User: The target is a translation elongation factor-like protein from Chloroflexota: MSEVEIGKVTDFFAKPVVAGIQLSSALRIGDKIHVKGNSTDMELTVKSMQIERVSVTEGKPGDIVGVEVPDRVRRGDKVYRITEGP

The starting antibody Fv, numbered sequentially along each chain, is: VH: EVQLVESGGGLVQPGGSLRLSCAASGFSISGYEIHWVRQAPGKGLEWVASIFGSGKNAYYADSVKGRFTISADTSKNTAYLQMNSLRAEDTAVYYCARYNVDYRYYSPEDSNYWGQGTLVTVSS VL: DIQMTQSPSSLSASVGDRVTITCRASQSIIDELAWYQQKPGKAPKLLIYSATSLQSGVPSRFSGSRSGTDFTLTISSLQPEDFATYYCQQEWDDPYTFGQGTKVEIK

Co-folded model of the target and the binder:
């Protein structure tokens, strides 16, 4: 199992529960991600993704994407893509 | 109108337990973080615990970790603080407060709001 | 843990004085800082959120500022109702720590 940093949290929206993530690498629906911060440690599979409230299947480096999350995240939390071994 | 009402305080012996309630009205707790903050007589404010009202993860001050449990029941619009293994130094007024968690869209209607507190006295 | 060092612990001032209270965070919290006023027997009242934003209904003589990890609450012209204890709180990360408080007393 390996993790590659692919972005950071820039926003959190409570209604619905969504993280705003600024991407430094591509992210696709179906990717497994790990959100890590001082108080944050959660893993999830990306089931939906939005750019400017429009559903997309892929986010590119430089995009800010909305991703549903199961709980609160904090600004500055790092986002990693999880992949199985080399 | 936004309102938070704490209840469940009282006198308890060391080693005992109490459950505090924080009943909310005028807003849904599911959109906010709920905090417990305490103040010992003549002392400053000390943060105790927090939970996002629609989430499951809870956070605790080191002084209470392992002894206190914060929870939220969105169907009753109420948060709770279960306090076990109480010590004399837990004697305080306990406030519940809602905190806005939206970083970009802070509005006056979503501002932090505090209840009036409930007194817990831990004494032999 | 993020430590909030508040100073002074107390001060004496007269009506009309300019009062300045400071908090220093032990690490960056960007603008995630609130200022509270508390009077004896009452719950804390929010004055400033996001380091510099004035809460609705709070008089404009209150202001907040930030320079890096140093935060300042200023009361431009102290009024009789401002004699209270003031606390800063960081809202960046748990534990959501408070400063030790500053008691503002009548001279």
């Amino acid at each position: 199992m390996s993790e590659v940093e692919i972005g950071k949290v820039t926003d959190f929206f409570a209604k619905p529960v969504v993280a705003g993530i600024q991407l430094s690498s591509a992210l696709r629906i179906g990717d497994k991600i790990h959100v890590k911060g001082n108080s944050t440690d959660m893993e999830l599979t990306v089931k939906s993704m939005q750019i400017e409230r429009v559903s997309v299947t892929e986010g590119k480096p430089g995009d800010i994407v909305g991703v549903e999350v199961p709980d609160r995240v904090r600004r500055g939390d790092k986002v990693y893509r999880i992949t199985e071994g080399p | 109108e936004v309102q938070l009402v704490e209840s469940g305080g009282g006198l308890v012996q060391p080693g005992g337990s109490l459950r505090l309630s924080c009943a909310a009205s005028g807003f849904s707790i599911s959109g906010y973080e709920i905090h417990w903050v305490r103040q010992a007589p003549g002392k400053g404010l000390e943060w105790v615990a927090s939970i996002f009202g629609s989430g499951k993860n809870a956070y605790y001050a080191d002084s209470v970790k392992g002894r206190f449990t914060i929870s939220a029941d969105t169907s009753k619009n109420t948060a709770y603080l279960q306090m076990n293994s109480l010590r004399a130094e837990d004697t305080a007024v306990y406030y519940c407060a809602r905190y806005n968690v939206d970083y970009r869209y802070y509005s006056p209607e979503d501002s932090n709001y505090w209840g009036q507190g409930t007194l817990v006295t831990v004494s032999s | 843990d993020i430590q909030m060092t508040q100073s002074p612990s107390s001060l004496s001032a007269s009506v009309g004085d300019r009062v300045t209270i400071t908090c220093r965070a032990s690490q960056s919290i960007i603008d995630e800082l609130a200022w509270y006023q508390q009077k004896p027997g009452k719950a804390p009242k929010l004055l400033i959120y996001s380091a510099t934003s004035l809460q609705s209904g709070v008089p404009s003589r209150f202001s907040g500022s930030r320079s890096g990890t140093d935060f300042t609450l200023t009361i431009s012209s102290l009024q009789p109702e401002d004699f209270a204890t003031y606390y800063c709180q960081q809202e960046w990360d748990d534990p959501y720590t408070f400063g030790q408080g500053t008691k503002v007393e009548i001279k």

Where does it sit on the target?

Model: All structures and outcomes here are computed, not measured. The Fv covers strands and loops around target T10 to V17, N38, S39 and P70 to G76. The site combines a hydrophobic patch around F12 with basic K15, R72, R74 and R75. Antibody residues carry VH or VL; unprefixed residues are the target's. Each variant is built on and compared with the template, the best design so far.

User: What does VH E33R + VL D31S do?

Model: It gives a far worse predicted binder. In the template, VH E33 in CDR-H1 forms salt bridges with R72 and R74, and VL D31 in CDR-L1 with R75. The variant has no reliable placement, plausibly because it removes acids and points an arginine at arginines.

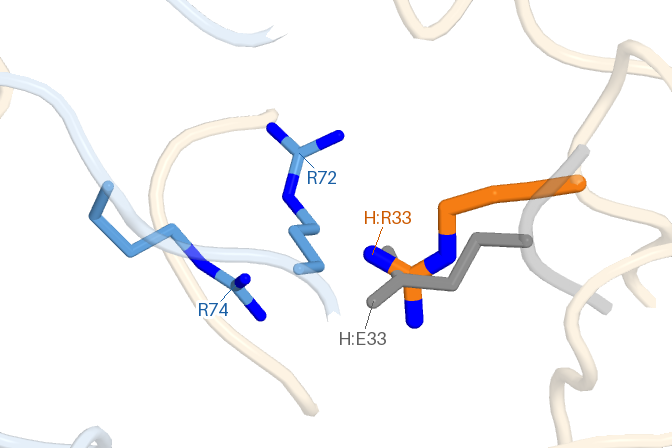
VH E33R near target R72 and R74, with the old side chain gray, the new one orange and target residues blue. The close-ups each come from a single predicted structure, whose polar contacts are dashed; the discussion ignores those that don't recur across predictions.

User: And VH G55K + VH D102S?

Model: That is a worse predicted binder. VH K55 in CDR-H2 engages P70 and D71, which glycine only grazed, but neighboring VH K56 and VH N57 lose their backbone hydrogen bonds to D71. In CDR-H3, VH S102 keeps the bond to the A14 backbone but gives up packing against F13. The losses seem to outweigh the gains.

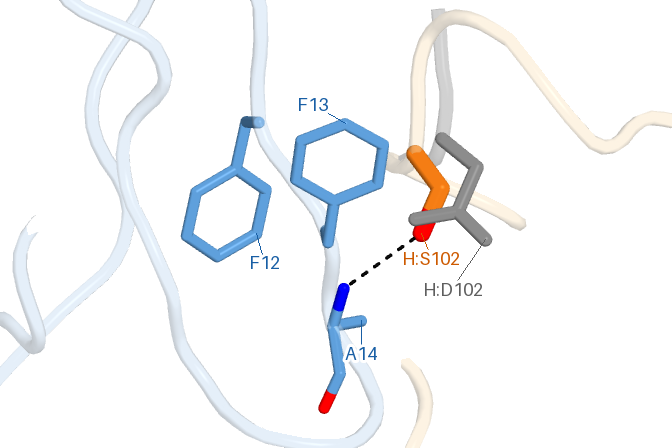
VH D102S beside target F12, F13 and A14.

User: How about VH N57G + VL Y96L?

Model: The result is a far worse predicted binder, with no dependable pose. VH N57 rests against D71 and hydrogen-bonds to it, while VL Y96 in CDR-L3 bonds to R74. Both polar side chains disappear, so either loss could be responsible.

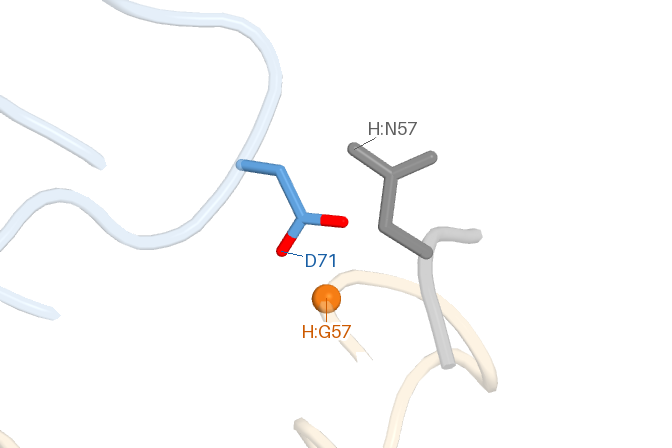
VH N57G beside target D71.

User: What about VH F52Y + VL E32D?

Model: This variant is a far worse predicted binder and cannot be placed confidently. VH F52 nestles among F12, A14, V17 and R72, and VL E32 pairs with R75. An added hydroxyl may crowd that patch, or the shorter acid may not reach its partner.

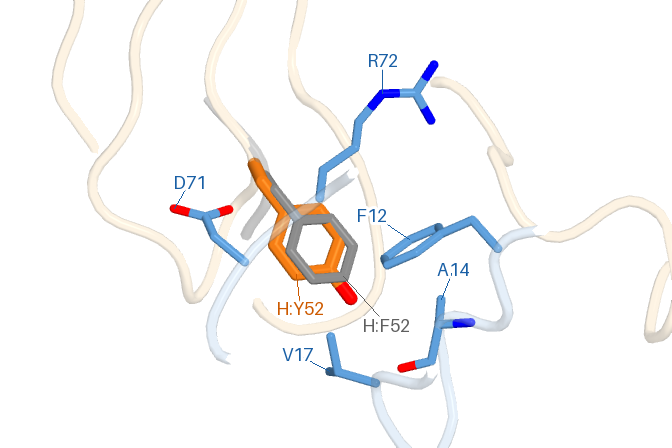
VH F52Y among target F12, A14, V17, D71 and R72.

User: And VH G55S + VH D102Y?

Model: It is a far worse predicted binder. VH G55 lies at the edge of P70 and D71, and VH D102 contacts F13 and A14. Lost glycine flexibility or tyrosine's bulk might disturb these loops, but the pose is too uncertain to tell.

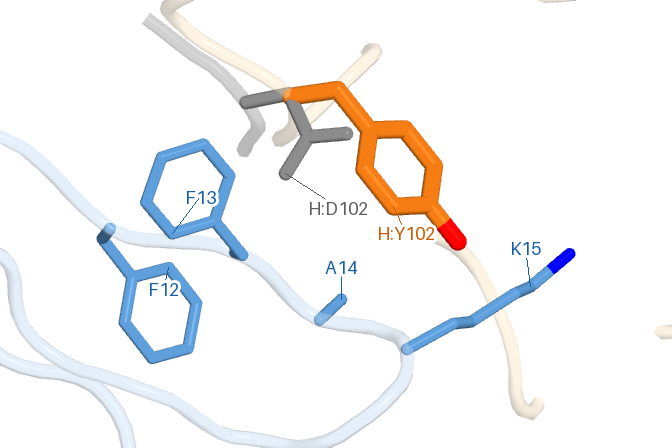
VH D102Y alongside target F12 to K15.

User: How does VH Y59L + VL D93N fare?

Model: It comes out a far worse predicted binder, without a settled pose. VH Y59 leans on S39, while VL D93 hydrogen-bonds to N38 and S39 and forms a salt bridge with R74. Asparagine lacks that charge, although losing the aromatic ring could also matter.

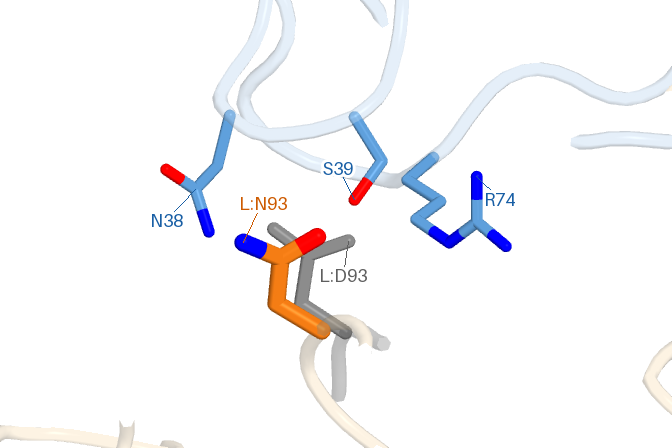
VL D93N, overlaid on the template's pose, near target N38, S39 and R74.

User: What happens with VH F52I + VL D31G?

Model: The pair makes a far worse predicted binder whose placement is unresolved. Branched isoleucine may fit the F12 patch less well than a flat ring, and glycine cannot replace the salt bridge from VL D31 to R75.

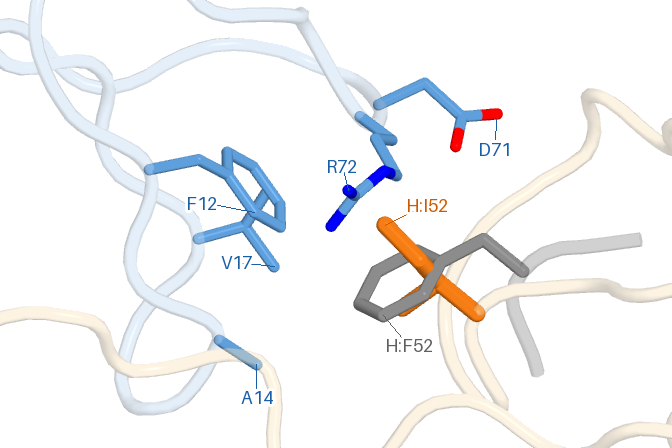
VH F52I among target F12, A14, V17, D71 and R72.

User: And VH V101Q + VL D31G?

Model: This too is a far worse predicted binder with no trustworthy pose. VH V101 sits against F12 and R72, where polar glutamine may fit poorly. The acid facing R75 is again removed, so the effects cannot be separated.

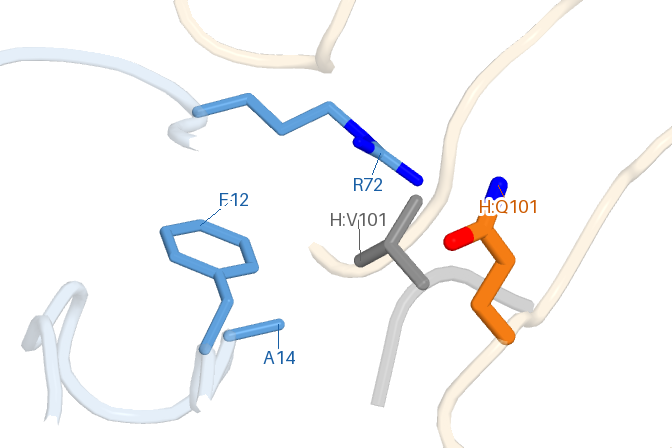
VH V101Q, overlaid on the template's pose, near target F12, A14 and R72.

User: What about VH G31D + VL W92R?

Model: That is a far better predicted binder, and it becomes the template. VH D31 settles against K15, which glycine only brushed, putting an acid beside a positive charge. VL W92 lay against R75; VL R92 instead hydrogen-bonds through its backbone to R74 and bonds to the R75 backbone. VL E32 also gains packing against R75. Backbone bonding may explain how arginine suits this basic stretch, but neither replacement can be credited alone.

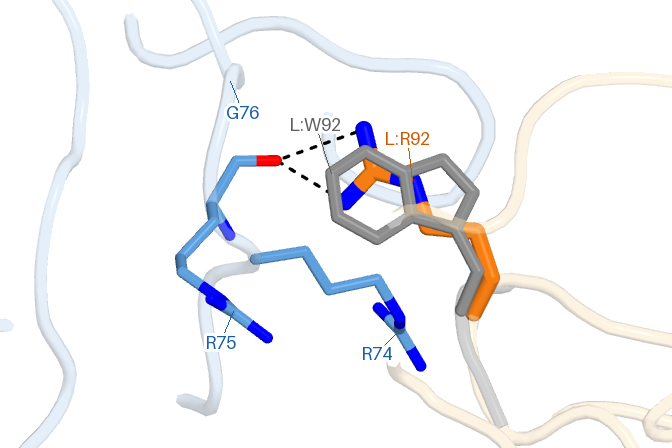
VL W92R beside target R74, R75 and G76.

User: What does VH E33P + VH Y103Q do?

Model: It yields a far worse predicted binder that lacks a reliable pose. Proline removes the salt bridge to R72. VH Y103 lies against D11, F12, R74 and R75 and hydrogen-bonds to R72, a spread that glutamine probably cannot cover.

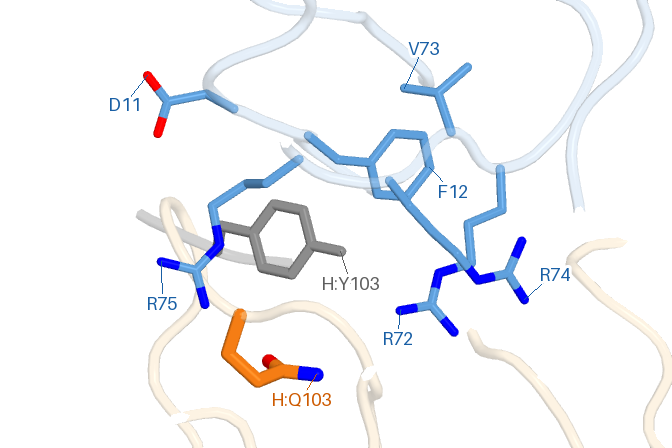
VH Y103Q, overlaid on the template's pose, near target D11, F12 and R72 to R75.

User: And VH K56S + VH V101P?

Model: As a predicted binder it is about equal, so the template stays. VH S56 keeps the backbone bond to D71, which evidently needs no lysine. VH P101 preserves packing against F12 and R72 and adds a backbone bond to R72. However, VH Y103 loses its backbone bond to F12, and VH D110 its salt bridge to K15.

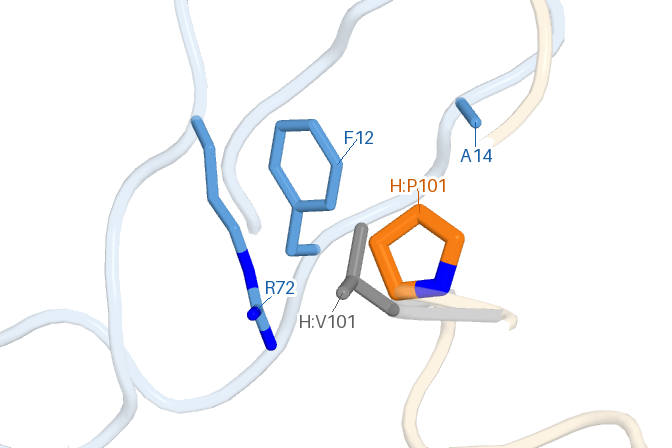
VH V101P beside target F12, A14 and R72.

User: How about VH Y103I + VL Y96L?

Model: This is a far worse predicted binder. Of tyrosine's broad contacts, VH I103 retains only R75, and VL L96 hardly reaches R74, losing the hydrogen bond. A new salt bridge from VL D94 to R74 apparently cannot compensate.

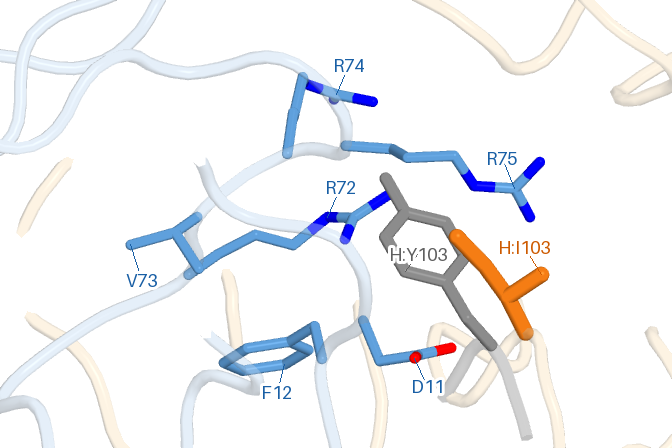
VH Y103I among target D11, F12 and R72 to R75.

User: What happens with VH I34M + VH Y105R?

Model: A better predicted binder results and is carried forward as the template. Neither residue at VH 34 steadily touches the target, and VH R105 trades packing against F13 for a glancing contact with A14. VH D102 gains packing against A14, but VH Y103 loses contact with R72 and R74, and VH D110 its salt bridge to K15. These contacts do not readily explain the improvement.

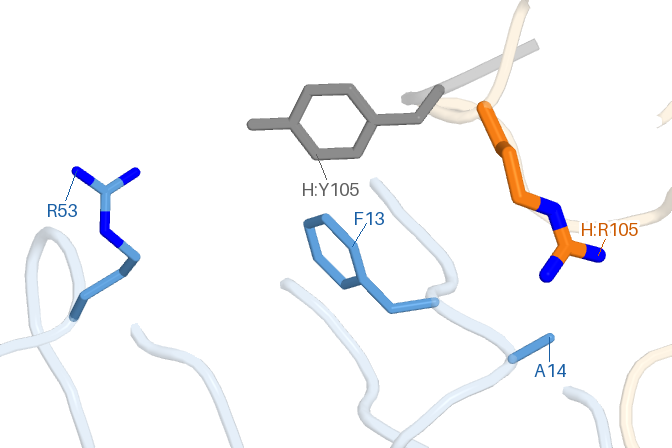
VH Y105R with target F13, A14 and R53.

User: And VH S30R + VH Y59K?

Model: It is a comparable predicted binder and is not kept. VH S30 only skimmed A14, and arginine finds no steady partner. VH K59 reproduces tyrosine's packing against S39 and its bond to that residue's backbone, suggesting the ring is dispensable. Elsewhere, VH Y103 regains R74 while VH N57 loses some contact with D71.

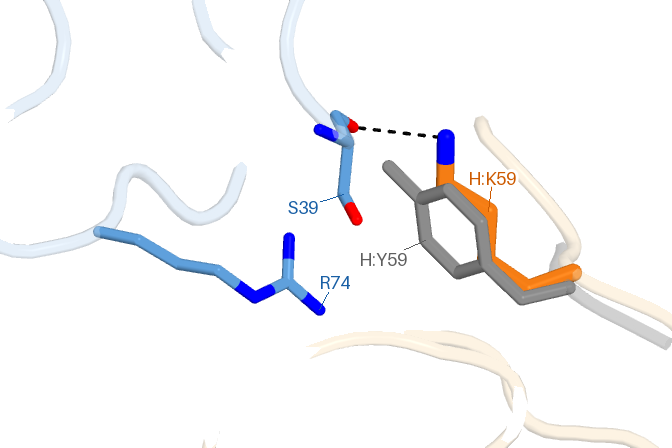
VH Y59K near target S39 and R74.

User: What about VH D31P + VL I30S?

Model: That makes a far worse predicted binder, with an uncertain pose. In this template, VH D31 forms a salt bridge with K15 and VL I30 rests against R75. Proline removes the charge and may bend the loop, while serine offers less packing surface.

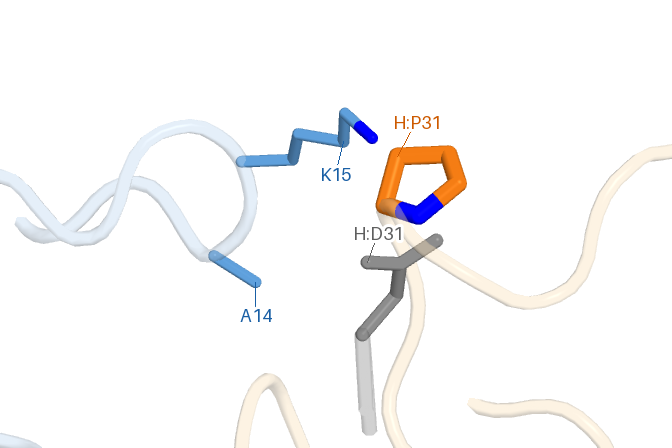
VH D31P beside target A14 and K15.

User: How does VH Y59Q + VL Y96F fare?

Model: It is a far worse predicted binder. VH Q59 still touches S39 and VL F96 touches R74, but both hydrogen bonds are gone. VH F52 also leaves F12, A14 and V17 for D71, suggesting that one or both bonds help keep the interface aligned.

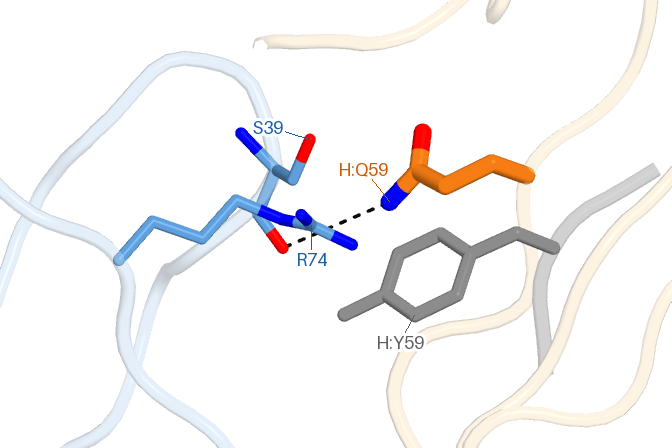
VH Y59Q near target S39 and R74.

User: And VH S30A + VH E33L?

Model: Together they give a far worse predicted binder. VH A30 gains contact with K15, but VH L33 loses both packing and the salt bridge with R72. VL D94 and VL Y96 also lose their bonds to S39 and R74, respectively. The missing acid is the likelier cause, though it is not isolated.

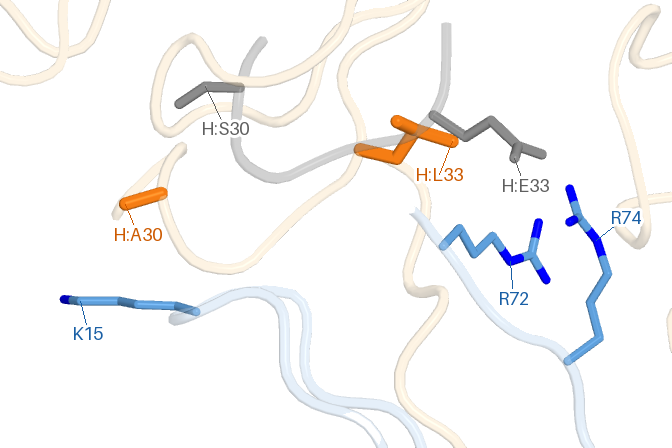
VH E33L and VH S30A with target K15, R72 and R74.

User: What does VH D102Q + VL D31N do?

Model: It leaves a roughly equivalent predicted binder, and the template stands. VH Q102 keeps aspartate's packing against F13 and A14 and its bond to the A14 backbone. VL N31 loses the salt bridge to R75, so neither charge appears essential in this template.

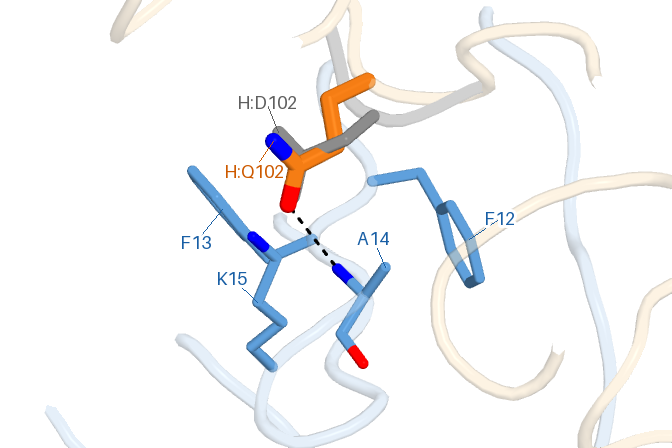
VH D102Q alongside target F12 to K15.

User: Which design is best overall?

Model: The one carrying VH G31D + VH I34M + VH Y105R + VL W92R, a far better predicted binder than the start, with a confidently modelled interface: VH: EVQLVESGGGLVQPGGSLRLSCAASGFSISDYEMHWVRQAPGKGLEWVASIFGSGKNAYYADSVKGRFTISADTSKNTAYLQMNSLRAEDTAVYYCARYNVDYRRYSPEDSNYWGQGTLVTVSS VL: DIQMTQSPSSLSASVGDRVTITCRASQSIIDELAWYQQKPGKAPKLLIYSATSLQSGVPSRFSGSRSGTDFTLTISSLQPEDFATYYCQQERDDPYTFGQGTKVEIK

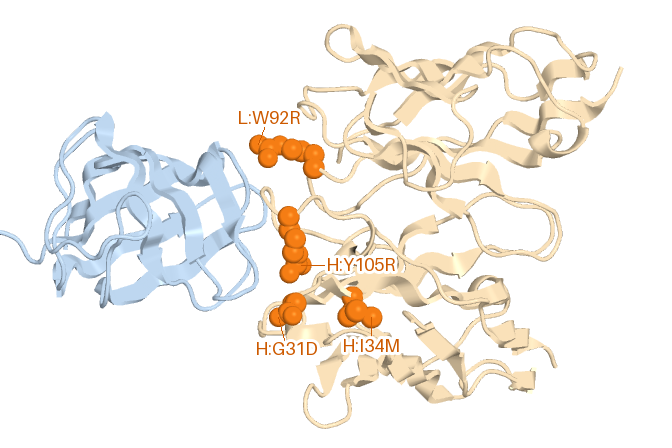
The whole final complex, with the target pale blue, the binder pale orange and side chains that differ from the start as orange spheres.

User: What does this target want from a binder?

Model: The predictions favor acids facing its basic residues: VH D31 at K15, VH E33 at R72, VL D93 at R74 and VL E32 at R75. They favor aromatic packing from VH F52 and VH Y103 around F12, with compact, nonpolar valine or proline at VH 101. Hydrogen bonds complete the interface: VH N57 to D71, tyrosine or lysine at VH 59 to S39, VL Y96 to R74, and VL R92 to R74 and R75.

There seems to be room for serine at VH 56, glutamine at VH 102 and asparagine at VL 31. The predictions disfavor removing the acid at VH 33, reshaping VH F52, shrinking VH Y103 or dropping the hydroxyl of VL Y96. Because the replacements come in pairs, each single-position preference remains an inference.